The target is a PIN domain-containing protein.

Target sequence: MDNILIDTDVLMDFFFDREPFAQFSTEILNRCEEKRLNGFTTPVIICNVYYLLRKTAKHQLIIEKIKQLLSIIEIIEMDKDVVLDALNSEFKDFEDALQNFSAVQIGKINIILTRNIKDFKKSDLAILTPETYLKGKTSG

Starting minibinder: SEEERFEEAKKAFKEWGKRNGIEPIAFVDYPEPAAERLEALKRLMKYYVKDGLLPEEEYKKIVRQ

Here is the predicted structure of the unmutated complex.
């Protein structure tokens, strides 16, 4: 069973039902609910999701939707070592570095799902879009 | 069918959002069972009505199926 980190943009496609991407992000989350995938996020991603949703929705709905999400995926812990690794890295985007090193530190996450593959070029993990990930499993 | 009613209501809600410069939260499939998706969408839209973003008359038009 794969352990996957789900990046902000994938979650935003899901919450806003953004076609054509939402069909794939919804399938990823369906597999997490069905215990066919182990889905993970970070406190930084949750914070980003909250404030992006605040652009068009108010607190009470956002909290409800984030709680629903956290009933099916887990949050990985971030400590000082993760932050220092991110600060010392060659990543161009600091938040992406935080996600990468959080996944690396936990040791069992080997896949990050994102639409912004270029942002993770420095990662040693498998960096896939939800569509590409799902096609690999369907073909396999 | 209930699936057709749900999809039509979701489309109308997203179109309302586009007309008003609001990208609404429109996902209700999770964790809701498929058979209850329309009711879940109504509950979601009620947040927008309560918050003064979605007028009651627009809500009624969207869910009148």
């Amino acid at each position: 069973m794969d352990n996957i980190l789900i990046d902000t943009d994938v979650l935003m496609d899901f919450f806003f039902d953004r076609e054509p991407f939402a069909q794939f992000s919804t399938e990823i989350l369906n597999r997490c609910e069905e215990k066919r995938l182990n889905g993970f996020t970070t406190p930084v991603i949750i914070c980003n999701v909250y404030y992006l949703l605040r652009k068009t929705a108010k607190h009470q709905l956002i909290i409800e939707k984030i709680k629903q999400l956290l009933s099916i995926i887990e949050i990985i812990e971030m400590d000082k070592d993760v932050v220092l690794d991110a600060l010392n890295s060659e990543f161009k985007d600091f938040e992406d570095a935080l996600q990468n090193f959080s996944a690396v530190q936990i040791g069992k996450i080997n896949i990050i799902l994102t639409r912004n593959i270029k942002d993770f070029k420095k990662s040693d993990l498998a960096i896939l879009t939800p569509e590409t990930y799902l096609k690999g499993k369907t073909s396999g | 069918s209930e699936e057709e009613r749900f999809e039509e209501a979701k489309k109308a809600f997203k179109e309302w959002g586009k007309r008003n410069g609001i990208e609404p939260i429109a996902f209700v499939d999770y964790p809701e069972p498929a058979a209850e998706r329309l009711e879940a969408l109504k509950r979601l839209m009620k947040y927008y009505v309560k918050d003064g973003l979605l007028p009651e008359e627009e809500y009624k038009k969207i869910v009148r199926q």

All structures and binding effects here were predicted by a model, so experiments might show otherwise.

## Trial 1: E23T/I25F

In the starting design, the first parent, loop residue Glu23 lay against target Phe16, formed a salt bridge with Arg18 and hydrogen-bonded through its backbone to Thr56. Binder Ile25 nestled against target Leu53, Leu61 and Lys65. With E23T/I25F, computed binding went down sharply, and the binder could not be placed reliably. Threonine cannot form the salt bridge and phenylalanine may be too bulky, so either could have been responsible.

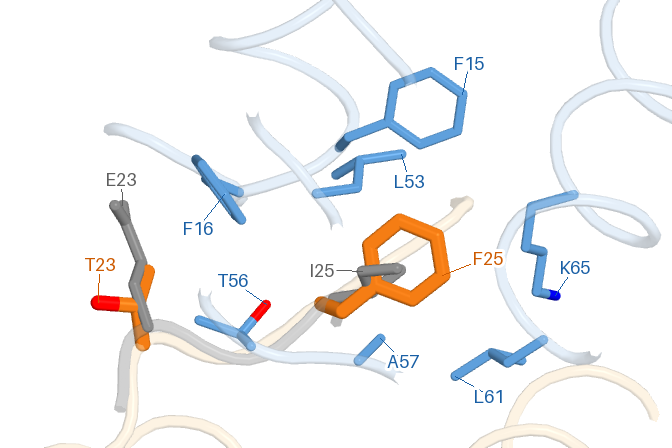
E23T/I25F with target Phe16, Leu53, Thr56, Leu61 and Lys65, showing old side chains in gray, new ones in orange and target residues in blue. In every panel, a dashed line is a polar contact in that particular model; the discussion ignores those that don't recur across predictions.

## Trial 2: A26W/Y30L

Binder Ala26 shared a backbone hydrogen bond with target Phe15, while Tyr30, further along the binder's loop, rested on target Asn30 and Ile72. A26W/Y30L was predicted to impair binding. No dependable pose emerged, leaving tryptophan's bulk and the loss of the tyrosine ring as possible causes.

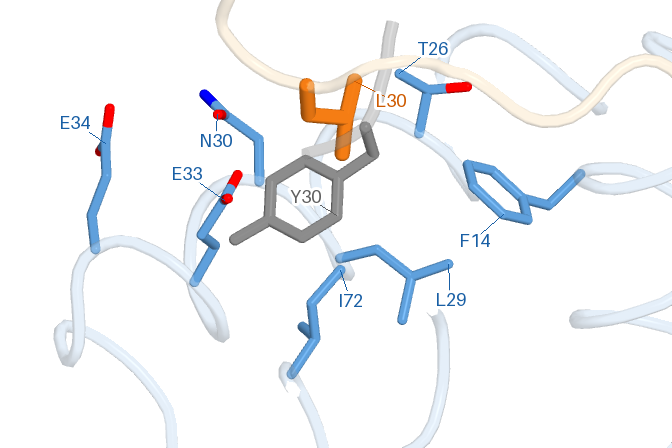
Y30L beside target Phe14, Thr26, Asn30 and Ile72.

## Trial 3: I25E/Y47F

I25E put a charge where the binder met target Leu53, Leu61 and Lys65. Y47F removed the hydroxyl from a residue of the binder's second helix that touched target Gln60 and Leu61. The modelled interface deteriorated severely, and the new contacts were uncertain. Burying a carboxylate beside two leucines was probably costly, although the missing hydroxyl may also have mattered.

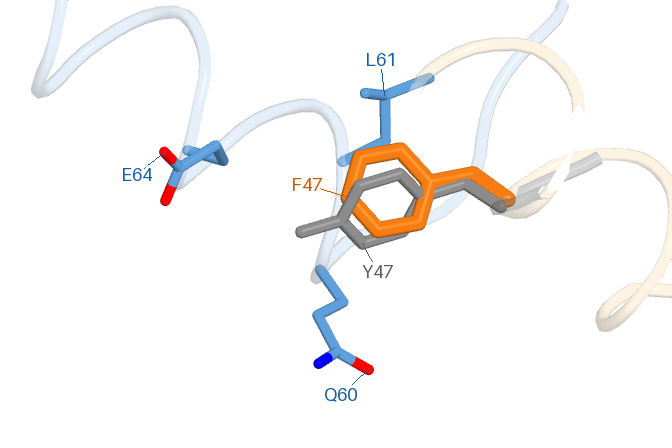
Y47F, overlaid on the parent's pose, with target Gln60, Leu61 and Glu64.

## Trial 4: I25F/D51E

Phenylalanine again replaced binder Ile25 beside the target's leucines, while Asp51, a second-helix residue lying against target Lys58, became the longer glutamate. The pair was expected to reduce affinity greatly and gave no trustworthy pose. Binder Glu23 was intact this time, which strengthened the suspicion that the ring fitted poorly, without excluding an effect of D51E.

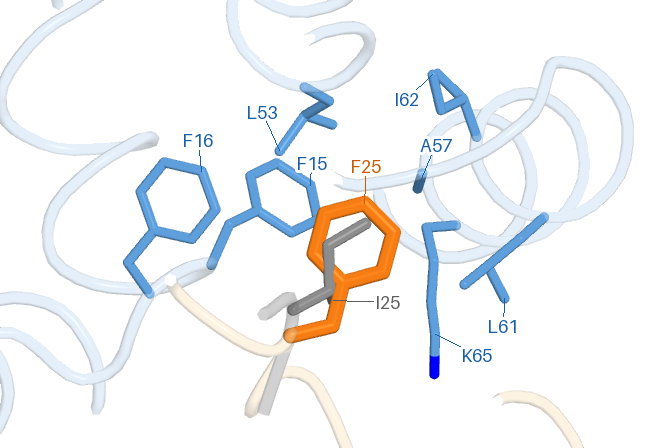
I25F among target Phe15, Phe16, Leu53, Leu61 and Lys65.

## Trial 5: I22N/Y30I

In the binder's loop, Ile22 leaned on target Thr56, and Tyr30 on target Asn30 and Ile72. I22N/Y30I was predicted to diminish binding markedly, and the model found no convincing placement. A polar amide at 22 and a smaller side chain at 30 may have weakened packing at both ends of this stretch.

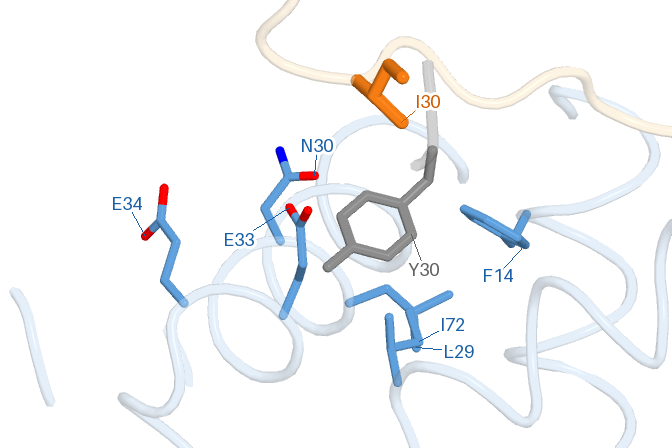
Y30I, overlaid on the parent's pose, near target Asn30, Glu33, Glu34 and Ile72.

## Trial 6: D29S/P31K

Binder Asp29 had no lasting contact with the target, and its loop neighbour Pro31 only grazed target Glu33. With D29S/P31K, computed binding went up, and this variant became the parent.

Direct contacts did not explain the gain, since Ser29 and Lys31 engaged the target no more than their predecessors. Removing an acid and adding a base may have suited the negative charge around target Glu33 and Glu34, or replacing proline may have relaxed the loop.

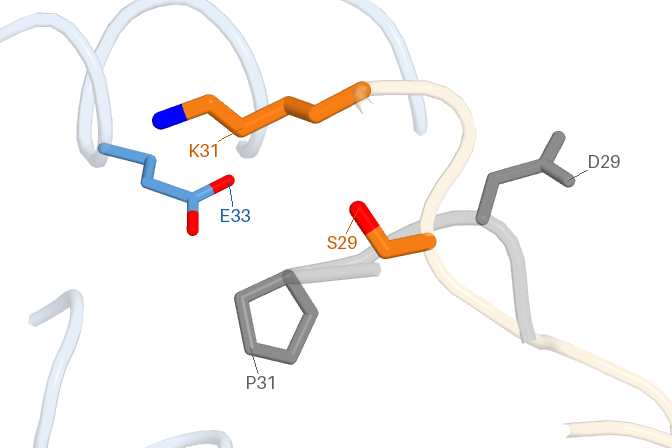
D29S/P31K near target Glu33, with the previous binder overlaid on the new pose.

## Trial 7: E23D/P24W

Binder Glu23 contacted target Phe16, paired with Arg18 and made a backbone hydrogen bond to Thr56. Binder Pro24 merely brushed target Phe15 and Phe16. E23D/P24W was predicted to impair binding severely, and no reliable pose remained. Aspartate keeps the charge but may be too short to reach the arginine, while exchanging rigid proline for tryptophan could have reshaped the loop.

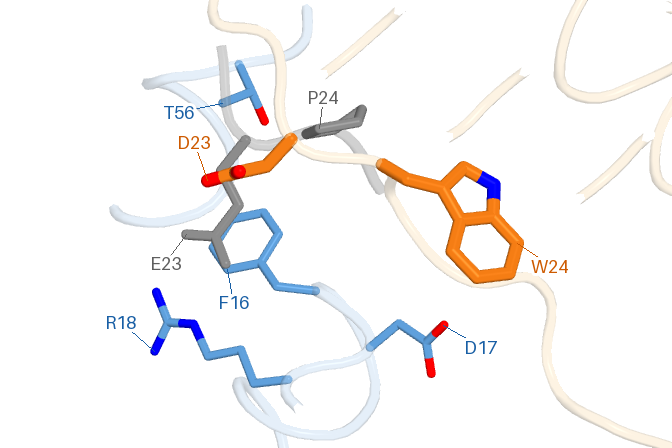
E23D/P24W with target Phe16, Asp17, Arg18 and Thr56.

## Trial 8: F27H/L44T

The binder's Phe27 lay against target Phe14, Phe15 and Thr26, with its backbone hydrogen-bonded to Lys65. Leu44, in the binder's second helix, scarcely reached target Leu61 and Lys65. The modelled interface improved with F27H/L44T, and both substitutions were carried forward.

His27 retained contact with both target phenylalanines, made a backbone hydrogen bond with Phe15, and both touched and hydrogen-bonded to Lys65. Thr44 settled against target Leu61 and Lys65, also hydrogen-bonding to the lysine. Elsewhere, binder Ile25 gained contact with target Phe15, and binder Tyr47 with target Glu64. Compact polar groups plausibly suited this mixture of hydrophobic surface and lysine amine, though neither substitution was tested alone.

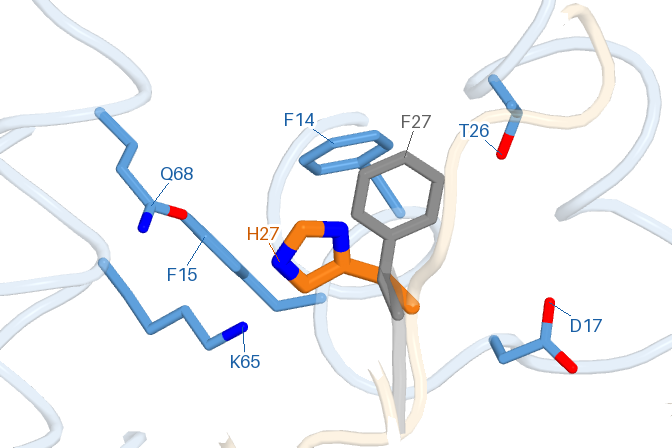
F27H among target Phe14, Phe15, Asp17, Thr26 and Lys65.

## Trial 9: I25E/L53P

Binder Ile25 now touched target Phe15, Phe16, Leu53, Leu61 and Lys65. The binder's own Leu53, in a loop after the second helix, skimmed target Thr56 and Ala57. I25E/L53P sent computed binding far down and left the pose unresolved. As in trial 3, a charge in a hydrophobic site was a likely cause, and proline may have added backbone strain.

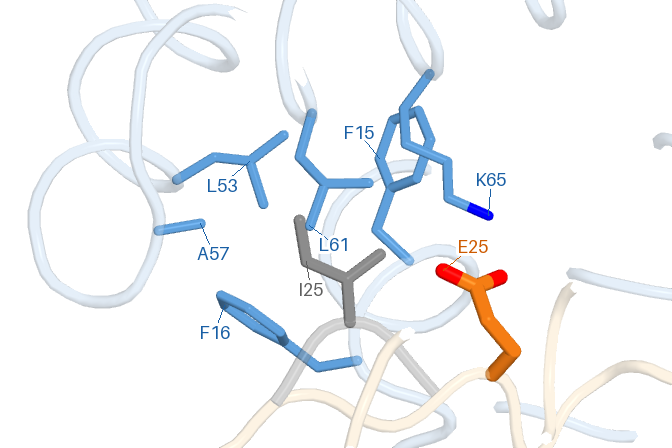
I25E, overlaid on the parent's pose, with target Phe15, Phe16, Leu53, Leu61 and Lys65.

## Trial 10: I25V/A26L

I25V shortened the binder side chain in that hydrophobic site, and A26L enlarged its neighbour, whose backbone bonded to target Phe15. Together they were expected to reduce affinity.

Val25 kept target Leu61 and Lys65 but lost Phe15, Phe16 and Leu53. Leu26 preserved the backbone bond and reached target Phe16 and Asp17, and binder His27 gained a backbone bond to target Lys65. However, binder Lys10 lost its packing against target Asp17, and binder Lys14 its bonds to that residue. An underfilled site at 25, perhaps with the changes around Asp17, seemed to outweigh the gains.

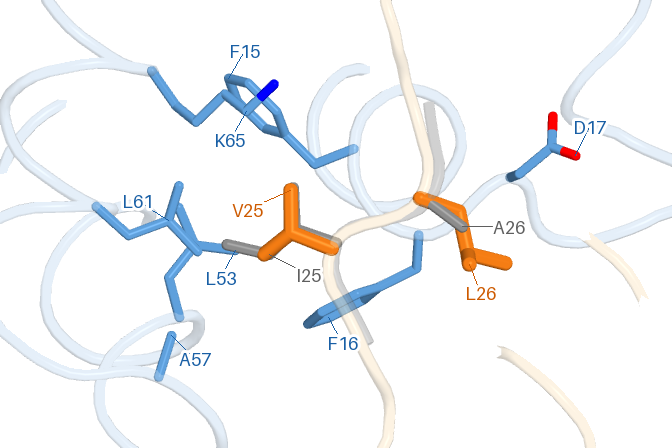
I25V/A26L with target Phe15, Phe16, Asp17, Leu53, Leu61 and Lys65.

## Trial 11: I22A/I25V

Two binder isoleucines were trimmed: Ile22, which rested on target Thr56, and Ile25, which sat among the target's phenylalanines and leucines. The modelled interface deteriorated. Ala22 hardly reached Thr56, and Val25 held only target Phe16 and Lys65. Binder Glu23 added packing against target Arg18, and binder His27 a backbone bond to Lys65, but these apparently could not replace the lost hydrophobic contact.

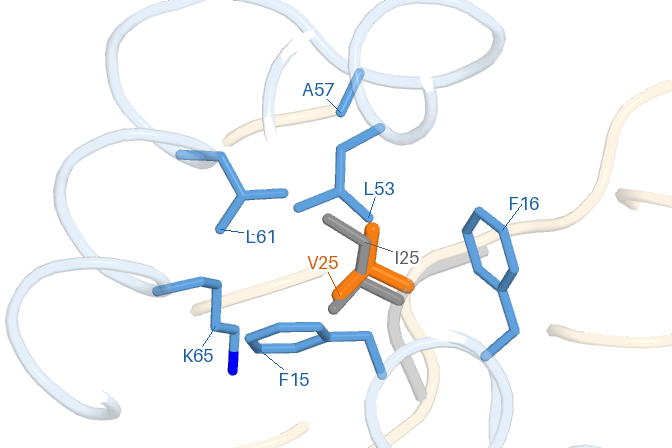
I25V among target Phe15, Phe16, Leu53, Leu61 and Lys65.

## Trial 12: Y30R/T44E

In this parent, binder Tyr30 hydrogen-bonded to target Asp17 and touched Thr26. Binder Thr44 lay against target Leu61 and Lys65, hydrogen-bonding to the latter. Y30R/T44E was predicted to diminish binding.

Arg30 stayed on target Thr26 and formed salt bridges with Asp17 and Glu19. Glu44 paired with target Lys65 but lost threonine's packing. Surface salt bridges often repay little of the cost of stripping water from their charges, which may explain why this exchange was unfavourable.

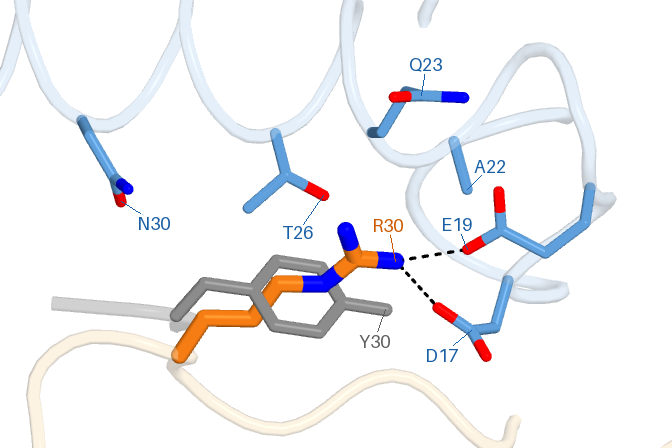
Y30R near target Asp17, Glu19, Thr26 and Asn30.

## Trial 13: K14M/E23W

Lys14, in the binder's first helix, formed a salt bridge with target Asp17 and hydrogen-bonded to its backbone. Binder Glu23 paired with target Arg18 and also contacted Phe16 and Thr56. Computed binding went down steeply with K14M/E23W.

Met14 made only glancing contact with target Phe16 and Asp17. Trp23 lay on target Phe16 and Arg18 and kept the backbone bond to Thr56, but both salt bridges were gone. Packing was also lost between binder Lys10 and target Asp17, and between binder Ile25 and target Phe16. A need for glutamate's charge and reach at 23 would fit this result along with trials 1 and 7.

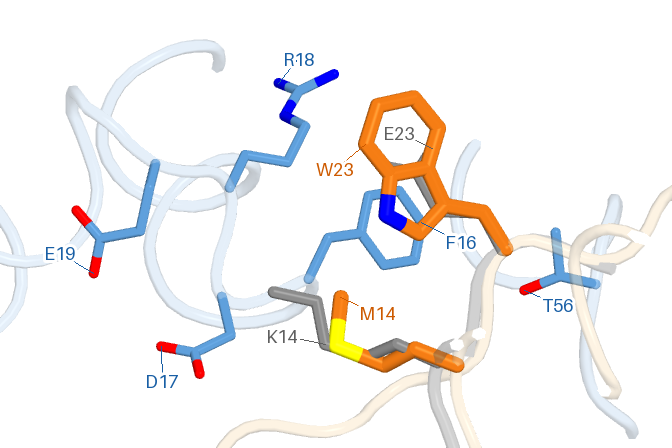
K14M/E23W with target Phe16, Asp17, Arg18 and Thr56.

## Trial 14: I25W/D51E

Binder Ile25 occupied the hydrophobic site, while binder Asp51 touched target Lys58 and bonded to it through its own backbone. I25W/D51E was expected to reduce affinity substantially, and the complex could not be modelled with confidence. Tryptophan probably overfilled the site, as suspected for phenylalanine, although D51E again complicated the reading.

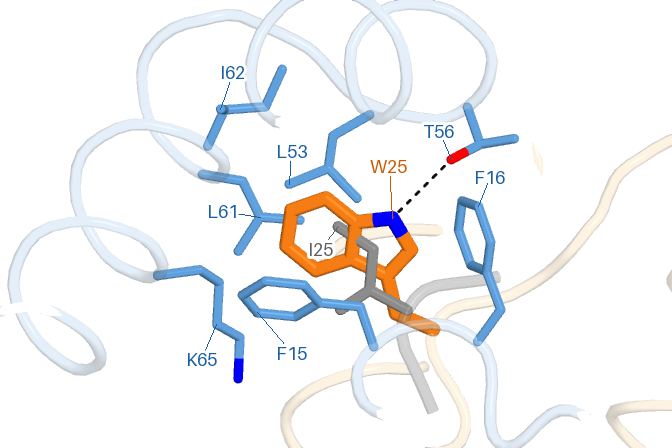
I25W among target Phe15, Phe16, Leu53, Leu61, Ile62 and Lys65.

## Trial 15: V28I/D51E

Here the substitution of binder Asp51, beside target Lys58, accompanied one at binder Val28, a loop residue in faint contact with target Thr26. The pair was predicted to impair binding. Ile28 made no persistent contact, and Glu51 stayed against Lys58 without the backbone hydrogen bond, a plausible source of the decline. The heavier losses in trials 4 and 14 therefore probably owed much to the aromatic residues at 25.

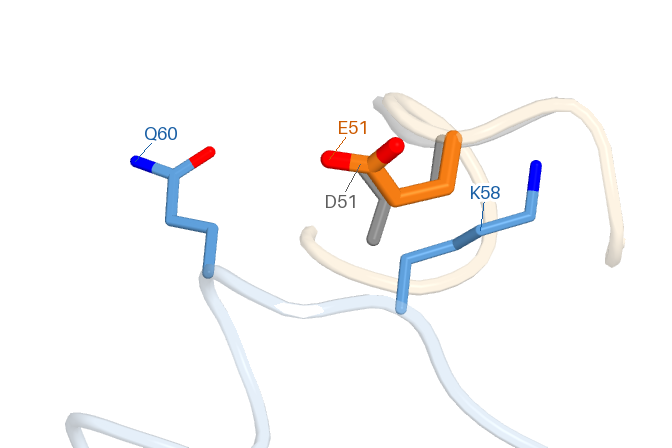
D51E beside target Lys58 and Gln60.

## Trial 16: K10Y/A26I

Lys10, in the binder's first helix, lay against target Asp17 and formed a salt bridge with it. Binder Ala26 offered only its backbone bond to target Phe15. K10Y/A26I was predicted to boost binding, and both substitutions were kept.

Tyr10 hydrogen-bonded to target Asp17, while Ile26 retained the backbone bond and covered target Phe16 and Asp17. Binder His27 gained packing and a hydrogen bond with Asp17, whereas binder Lys14 lost its bonds there. Binder Ile25 traded target Phe16 for Ala57. The added packing and rearranged hydrogen bonds may together have helped. Leu26 had made similar contacts in trial 10, so those contacts alone did not guarantee a gain.

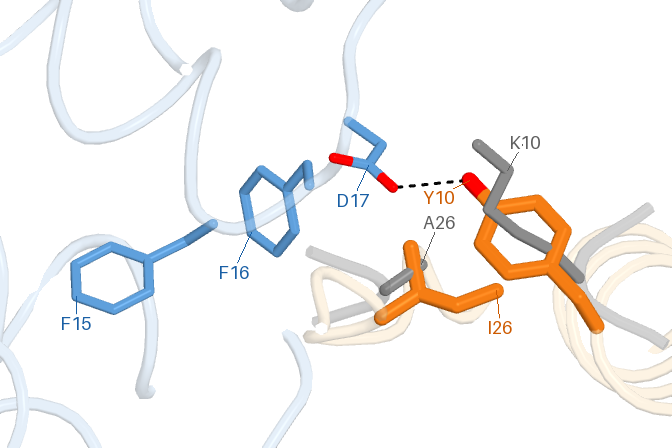
K10Y/A26I with target Phe15, Phe16 and Asp17.

## The best design

The variant from trial 16 ranked highest, carrying K10Y/A26I/F27H/D29S/P31K/L44T. Together these substitutions were expected to enhance affinity greatly over the start, and the interface was modelled with confidence.

Final sequence: SEEERFEEAYKAFKEWGKRNGIEPIIHVSYKEPAAERLEALKRTMKYYVKDGLLPEEEYKKIVRQ

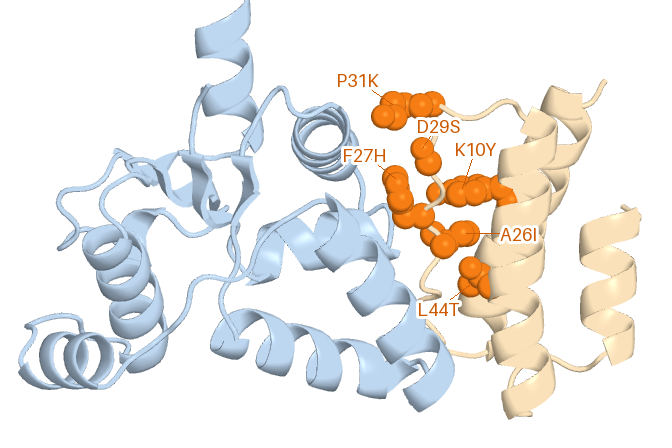
The final complex, with the target in pale blue, the binder in pale orange and side chains that differ from the start as orange spheres.

## What this target wants from a binder

Because substitutions came in pairs, preferences at single positions remain inferences. The predictions favoured a binder loop anchored by Ile25, a branched hydrophobic side chain fitted among target Phe15, Leu53, Ala57, Leu61 and Lys65. They also favoured glutamate at binder position 23 to reach target Arg18, and backbone hydrogen bonds from positions 26 and 27 to target Phe15.

Around target Asp17, the preferred binder combined packing from Ile26 with hydrogen bonds from Tyr10, His27 and Tyr30. A positive charge suited binder position 31, where lysine paired with target Glu33 and Glu34 in the final model. On the binder's second helix, small polar Thr44 engaged target Lys65, aromatic Tyr47 and Tyr48 covered target Leu61, and Asp51 held target Lys58.

The predictions disfavoured variants that shrank, enlarged or charged binder Ile25, replaced Ile22, Glu23 or Tyr30, lengthened Asp51, or gave up close packing for extra surface salt bridges.